Researcher: The target is an HMA domain-containing protein from the Parcubacteria group: MAIIKKKYNVEGMHCGACATGIQMYLSNTDGVKNVSVDYNSKKAEVEYDDAKISDEGIAKAVSELGYTIKPE

The starting nanobody binder, numbered sequentially along its chain, is: QVQLQESGGGLVQAGGSLRLSCAASGFTSSIHFDGWYRQAPGKEREFVAWILRRDITVYADSVKGRFTISRDNAKNTVYLQMNSLKPEDTAVYYCARLEFEDGSAPQYWGQGTQVTVSS

This is the structural model for those sequences.
């Protein structure tokens, strides 16, 4: 396994609670070790186990809430 | 017009069990998280449990192994099964919903139901 720490741009957030919701969901998605989502900058930083989840898996989880996340 | 309505609170002896229900009505989004918070007199409202998309559950450390959150989407109802209750579980329990809609995520609260655990 390898622990990856990567930065992302987040699209579609129209309020601060959106960032909180994404952070809660990703933090509790299997393979995700750490997450921070900042509403003002529209950035996220995700630390994850690449044996359990990928960029595509992170993007899918975020899309299930109606938002879009892309690697920086 | 949206409403969260709690039920199932009451008085129970330590070691006992209660099941809380939260019926949701008037909501239009299918994307939501549901949860429970509680507030003891003189204290801030504290997190108890969430149930997220794909039925992922999250618990406060103080309730892990004793409380179980579940959801019946057909009834639009969320449950909190509380086992092995302790006097420190005494609080008003509030249902909460975080609803994802139109790029926003407003949070809604119920009116609360009292749970009292006697020693």
């Amino acid at each position: 396994m390898a622990i990856i720490k990567k930065k992302y741009n987040v699209e579609g957030m129209h309020c601060g609670a959106c960032a909180t919701g994404i952070q809660m969901y990703l933090s509790n998605t299997d393979g995700v070790k750490n997450v921070s989502v900042d509403y003002n900058s529209k950035k996220a930083e995700v630390e994850y186990d690449d044996a359990k989840i990928s960029d595509e898996g992170i993007a899918k989880a975020v899309s299930e809430l109606g938002y879009t996340i892309k690697p920086e | 017009q949206v409403q969260l309505q709690e039920s199932g609170g009451g008085l129970v002896q330590a070691g006992g069990s209660l099941r809380l229900s939260c019926a949701a009505s008037g909501f239009t989004s299918s994307i939501h998280f549901d949860g429970w918070y509680r507030q003891a007199p003189g204290k801030e409202r504290e997190f108890v449990a969430w149930i997220l998309r794909r039925d992922i559950t999250v618990y406060a450390d103080s309730v892990k192994g004793r409380f179980t959150i579940s959801r019946d989407n057909a009834k639009n109802t969320v449950y909190l099964q509380m086992n092995s209750l302790k006097p420190e579980d005494t609080a008003v329990y509030y249902c909460a919903r975080l609803e994802f809609e139109d790029g926003s995520a407003p949070q809604y609260w119920g009116q609360g139901t009292q749970v009292t655990v006697s020693s």

Modeller: All structures and outcomes here are a model's predictions, plausible but not verified by measurement.

Researcher: Is binding better after mutating the binder's isoleucine 31 to aspartate, phenylalanine 33 to methionine and alanine 105 to phenylalanine?

Modeller: No, it's predicted to be far worse. In the parent, Ile31 touches target Leu65, Phe33 covers target Gly21, Met24, Tyr25 and Leu65, and Ala105 sits against target Ala17 and Cys18. The variant has no reliable pose. It probably disturbs this largely hydrophobic fit, though no single mutation can be blamed.

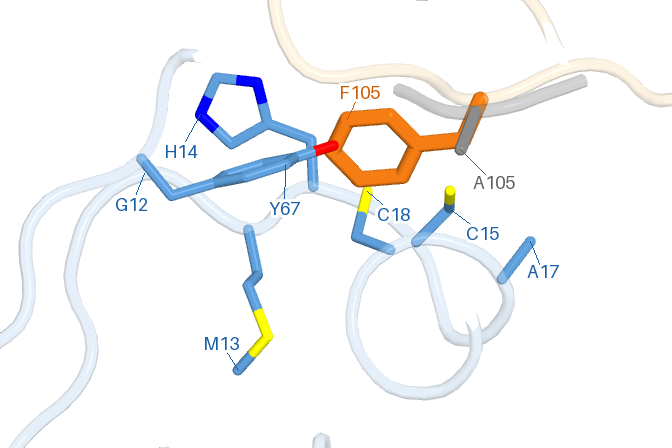
Alanine 105 to phenylalanine, overlaid on the parent's pose near target Ala17 and Cys18, with the old side chain gray, the new orange and target residues blue. The close-ups each come from a single predicted structure, whose polar contacts are dashed; only those that persist from model to model count as bonds in the text.

Researcher: Is glycine 103 to aspartate harmful or helpful to the complex?

Modeller: Very harmful, in the prediction. This CDR3 glycine forms a backbone-to-backbone hydrogen bond with target His14, whereas the variant can't be placed with confidence. A charged side chain may hinder that close approach.

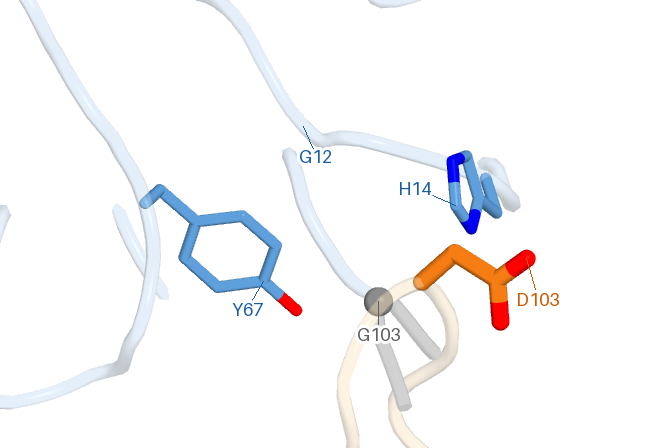
Glycine 103 to aspartate on the parent's pose, beside target Gly12, His14 and Tyr67.

Researcher: Does serine 104 to isoleucine with glutamine 107 to phenylalanine represent an improvement?

Modeller: No, a large predicted regression, with no dependable pose. Binder Ser104 only grazes target Cys15, Cys18 and Tyr67, and binder Gln107 has no lasting contact, so the contacts don't explain it.

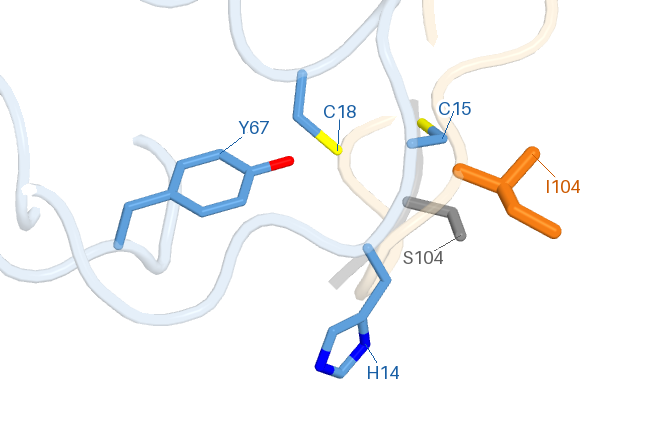
Serine 104 to isoleucine on the parent's pose, near target Cys15, Cys18 and Tyr67.

Researcher: Tell me plainly whether arginine 53 to leucine with serine 104 to aspartate helps or harms.

Modeller: It helps predicted binding, and this variant becomes the parent. In CDR2, Leu53 keeps arginine's packing against target Tyr25, Glu64 and Leu65 but loses its hydrogen bond to the Glu64 backbone. Binder Leu52 gains contact with target Asn28, while Asp104 stays as peripheral as the serine. Leucine may suit that partly hydrophobic patch, but neither mutation is isolated.

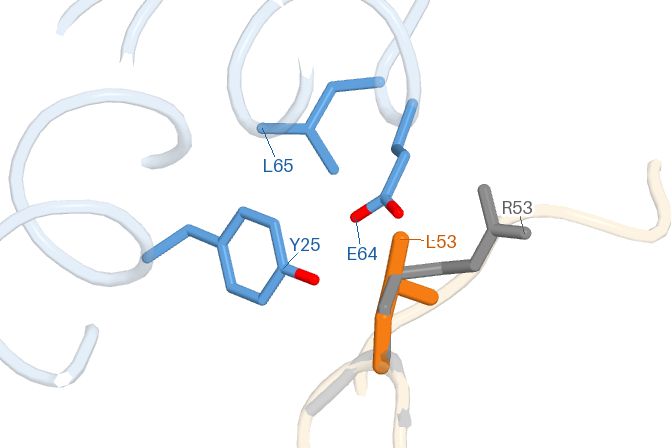
Arginine 53 to leucine, with target Tyr25, Glu64 and Leu65.

Researcher: Is binding better after leucine 98 to aspartate, phenylalanine 100 to valine and aspartate 102 to tyrosine?

Modeller: No, it's computed to be far worse, without a trustworthy pose. In the parent, Leu98 brushes target Ala17 and Gly21, Phe100 rests on target Gly21, Leu65 and Tyr67, and Asp102's backbone hydrogen-bonds to target His14. Losing the phenylalanine ring is one plausible cause.

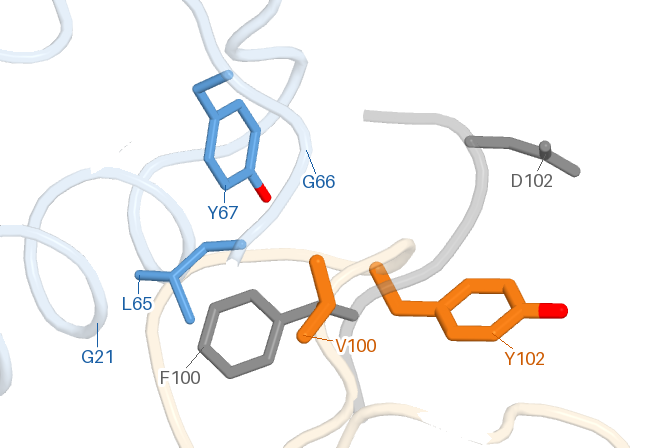
Phenylalanine 100 to valine and aspartate 102 to tyrosine on the parent's pose, near target Gly21, Leu65 and Tyr67.

Researcher: Are phenylalanine 33 to threonine, leucine 98 to tyrosine and alanine 105 to leucine harmful or helpful together?

Modeller: Severely harmful as modelled, and no convincing pose emerges. Threonine is probably too small to replace the ring against target Met24 and Tyr25, while the other two mutations add bulk near target Ala17. Their effects can't be separated.

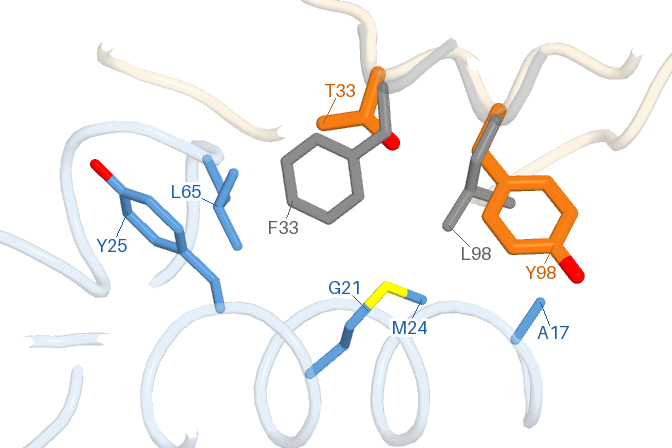
Phenylalanine 33 to threonine and leucine 98 to tyrosine on the parent's pose, facing target Ala17, Gly21, Met24 and Tyr25.

Researcher: Do leucine 53 to arginine, valine 58 to isoleucine and aspartate 104 to serine improve binding?

Modeller: No, predicted binding falls steeply, and the pose changes. Binder Arg53 leaves the target's Tyr25 patch and skims Cys15, Cys18 and Tyr67. Binder Ile58 meets target Met24 and Tyr25 besides valine's partner Asn28, and binder Ser104 has no stable contact. Only Ile58 distinguishes this variant from the starting design, suggesting sensitivity at that position.

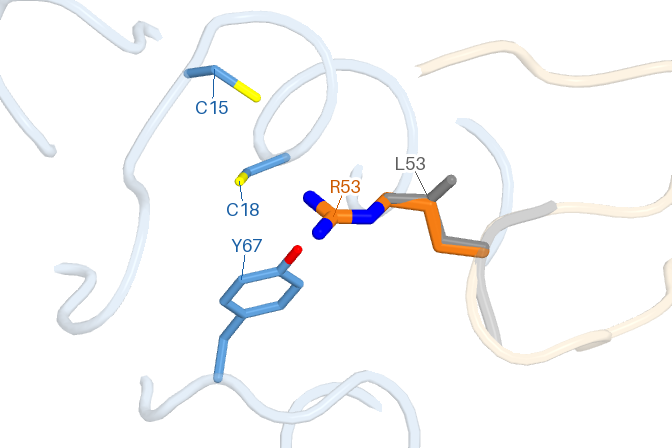
Leucine 53 to arginine, with the parent laid onto the new pose near target Cys15, Cys18 and Tyr67.

Researcher: Plainly, does proline 106 to glutamate help or harm?

Modeller: It greatly harms predicted binding in this parent. Neither residue holds onto the target, yet the pose changes. Proline restricts the backbone, so replacing it may alter CDR3's shape.

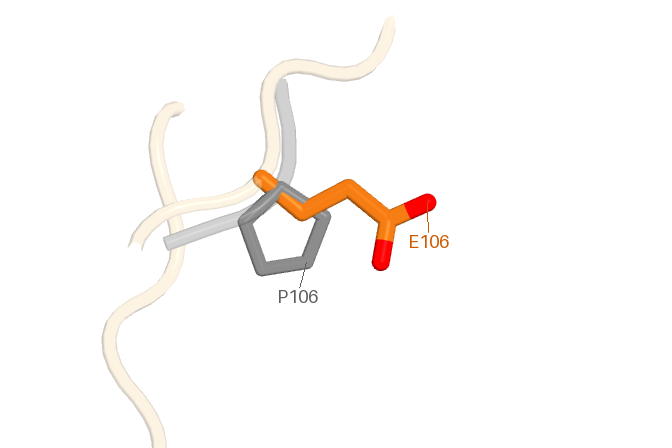
Proline 106 to glutamate, with the parent laid onto the new pose and no target residue close enough to draw.

Researcher: Is binding better after histidine 32 to tyrosine and aspartate 104 to isoleucine, or not?

Modeller: It's expected to be far worse, again in a different pose. Binder position 32 makes no consistent contact either way, and 104 loses its faint touch on target Cys15, Cys18 and Tyr67. Those small changes leave the drop unexplained.

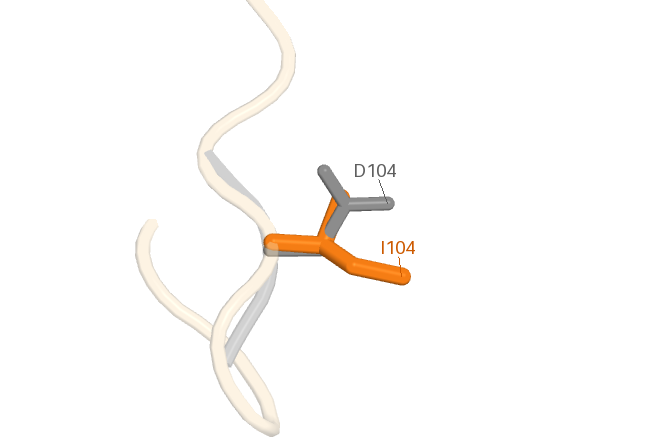
Aspartate 104 to isoleucine, with the parent laid onto the new pose and no target residue nearby.

Researcher: Is leucine 52 to arginine harmful or helpful?

Modeller: Strongly harmful, the prediction says. This CDR2 leucine nestles against target Met24, Tyr25 and Asn28, and with arginine the placement is uncertain. A long, charged side chain probably fits that largely nonpolar helix surface poorly.

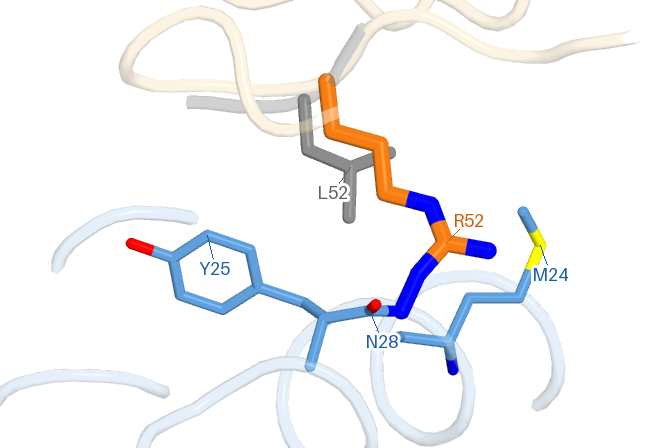
Leucine 52 to arginine, with target Met24, Tyr25 and Asn28.

Researcher: Is the variant with glutamate 101 to arginine, aspartate 104 to isoleucine and glutamine 107 to phenylalanine an improvement?

Modeller: Yes, a predicted improvement, and all three carry forward. Binder Ile104 now packs against target His14 and Cys15, although binder Asp102 loses its backbone hydrogen bond to His14. Positions 101 and 107 still lack steady contacts. Ile104 and Phe107 fare badly together in the starting design, so their value apparently depends on the surrounding sequence.

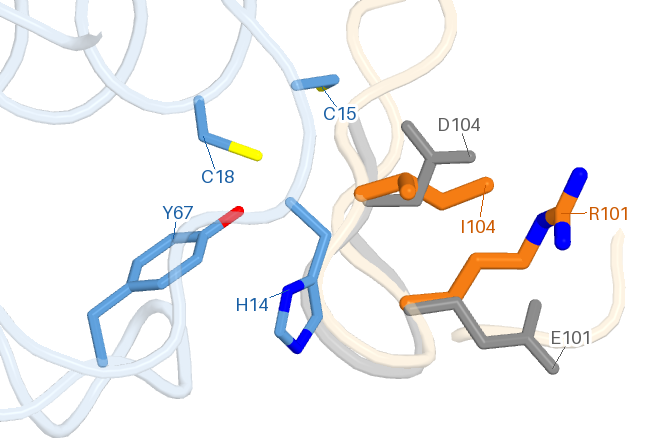
Aspartate 104 to isoleucine and glutamate 101 to arginine, with target His14, Cys15, Cys18 and Tyr67.

Researcher: Tell me whether proline 106 to glutamate helps or harms this parent.

Modeller: Here it helps modelled binding, giving a new parent. Position 106 still doesn't engage the target, but binder Phe107 settles onto target Ala17 and Thr20, while binder Ile104 loses its packing on His14 and Cys15. Replacing proline may let the loop present Phe107, a ring the earlier parent lacks.

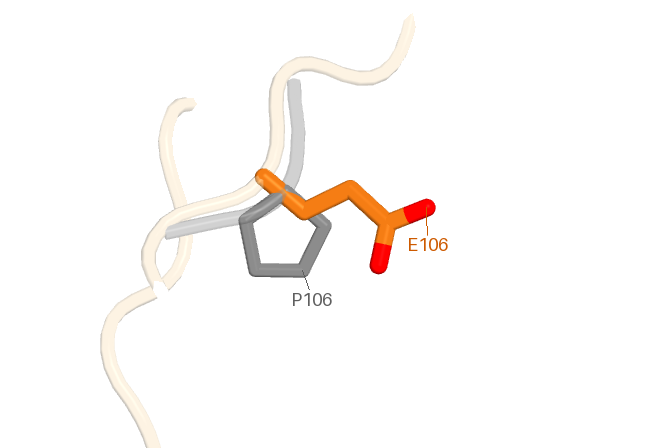
Proline 106 to glutamate, with no target residue close enough to draw.

Researcher: Is binding better after isoleucine 31 to tyrosine and glycine 103 to methionine?

Modeller: No, it's predicted to be worse. Binder position 31 trades packing on target Leu65 for a glancing touch on Glu64. Binder Met103 lies against target Gly12 and His14, with a backbone hydrogen bond to the latter, and binder Arg54 no longer sits near the like-charged target Lys60. Losing the Leu65 contact or glycine's flexibility may outweigh those gains.

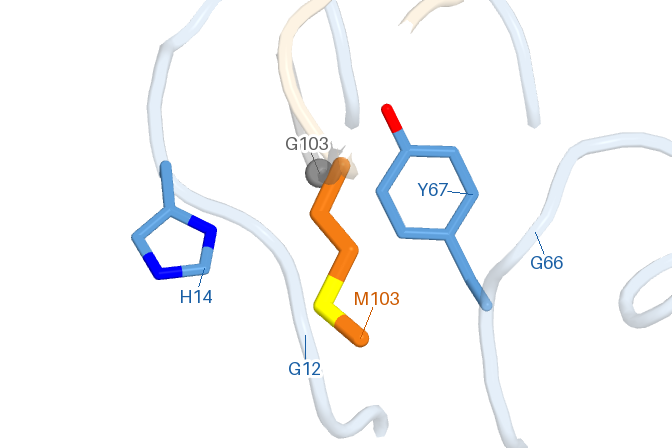
Glycine 103 to methionine, with target Gly12, His14 and Tyr67.

Researcher: Is leucine 98 to isoleucine harmful or helpful?

Modeller: Harmful, as computed. Leucine lightly touches target Ala17, Gly21 and Met24, while isoleucine presses on Met24 alone. The contacts offer no clear reason, though branching nearer the backbone might strain CDR3.

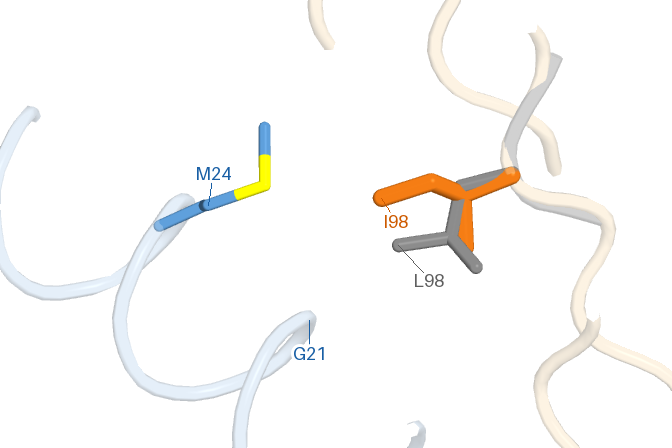
Leucine 98 to isoleucine, with target Gly21 and Met24.

Researcher: Do leucine 53 to tryptophan, glycine 103 to tyrosine and alanine 105 to methionine represent an improvement?

Modeller: No, a large predicted regression. Binder Trp53 keeps target Tyr25 but loses Glu64 and Leu65, and binder Tyr103 touches target His14 without the backbone hydrogen bond. Those losses may dominate, even though binder Met105 additionally reaches target Gly21, Leu65 and Tyr67, and binder Arg54 is clear of target Lys60.

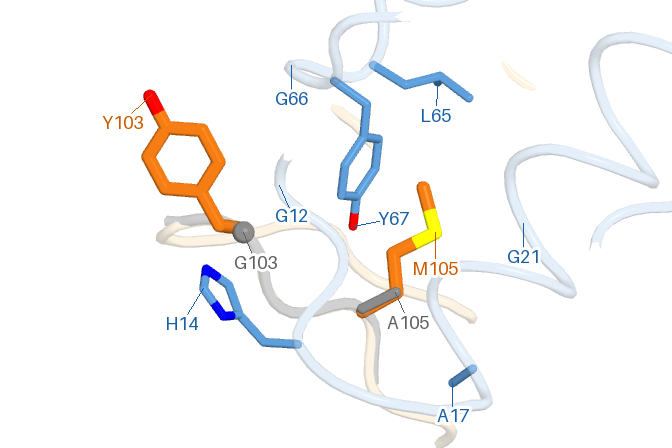
Alanine 105 to methionine and glycine 103 to tyrosine, with target His14, Ala17, Gly21, Leu65 and Tyr67.

Researcher: Plainly, does phenylalanine 33 to serine with arginine 54 to glutamate help or harm?

Modeller: It badly harms predicted binding, leaving no credible pose. Serine removes the ring spanning target Gly21, Met24, Tyr25 and Leu65. Glutamate might suit target Lys60, but it replaces arginine's salt bridge to target Glu64 with possible repulsion. Either mutation could be responsible.

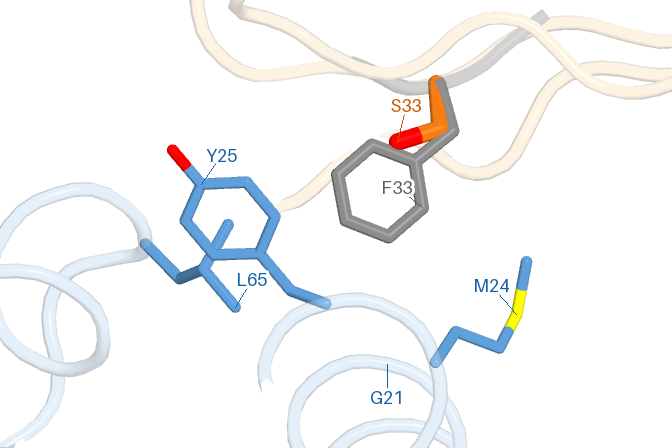
Phenylalanine 33 to serine on the parent's pose, with target Gly21, Met24, Tyr25 and Leu65.

Researcher: Which design is best overall?

Modeller: The one carrying arginine 53 to leucine, glutamate 101 to arginine, serine 104 to isoleucine, proline 106 to glutamate and glutamine 107 to phenylalanine. Its interface is confidently modelled, and its predicted binding is far better than the starting design's: QVQLQESGGGLVQAGGSLRLSCAASGFTSSIHFDGWYRQAPGKEREFVAWILLRDITVYADSVKGRFTISRDNAKNTVYLQMNSLKPEDTAVYYCARLEFRDGIAEFYWGQGTQVTVSS

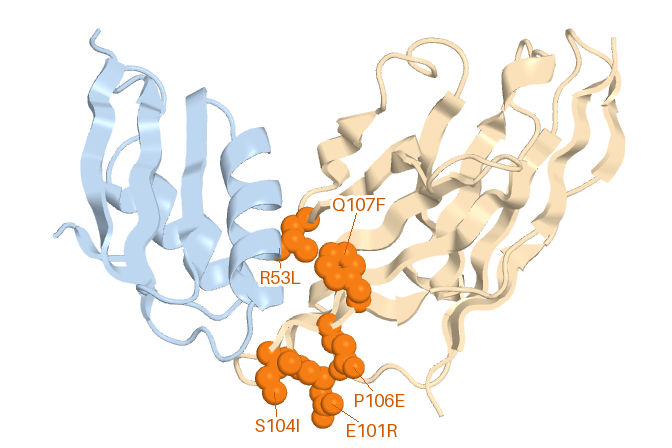
The final complex, with the target pale blue, the binder pale orange and side chains that differ from the start as orange spheres.

Researcher: What does this target want from a binder?

Modeller: The predictions favor hydrophobic coverage of the target's helical face around Gly21, Met24, Tyr25 and Leu65. The binder supplies aromatic Phe33, Trp50 and Phe100 and aliphatic Ile31, Leu52 and Leu53, with Val58 against target Asn28 and positive Arg54 pairing with target Glu64.

In CDR3, they favor leucine at 98, glycine at 103 bonding to the target's His14 backbone, and a small alanine at 105. Binder Phe107 reaches target Ala17 and Thr20 once Glu106 accompanies it.

They disfavor arginine at 52 and aspartate at 103. Variants that remove the rings at 33 or 100, or enlarge 103 or 105, also fare poorly, though that evidence comes mostly from combined mutations. Extra contacts don't guarantee better predicted binding, and mutations at 104, 106 and 107 need judging afresh in each parent.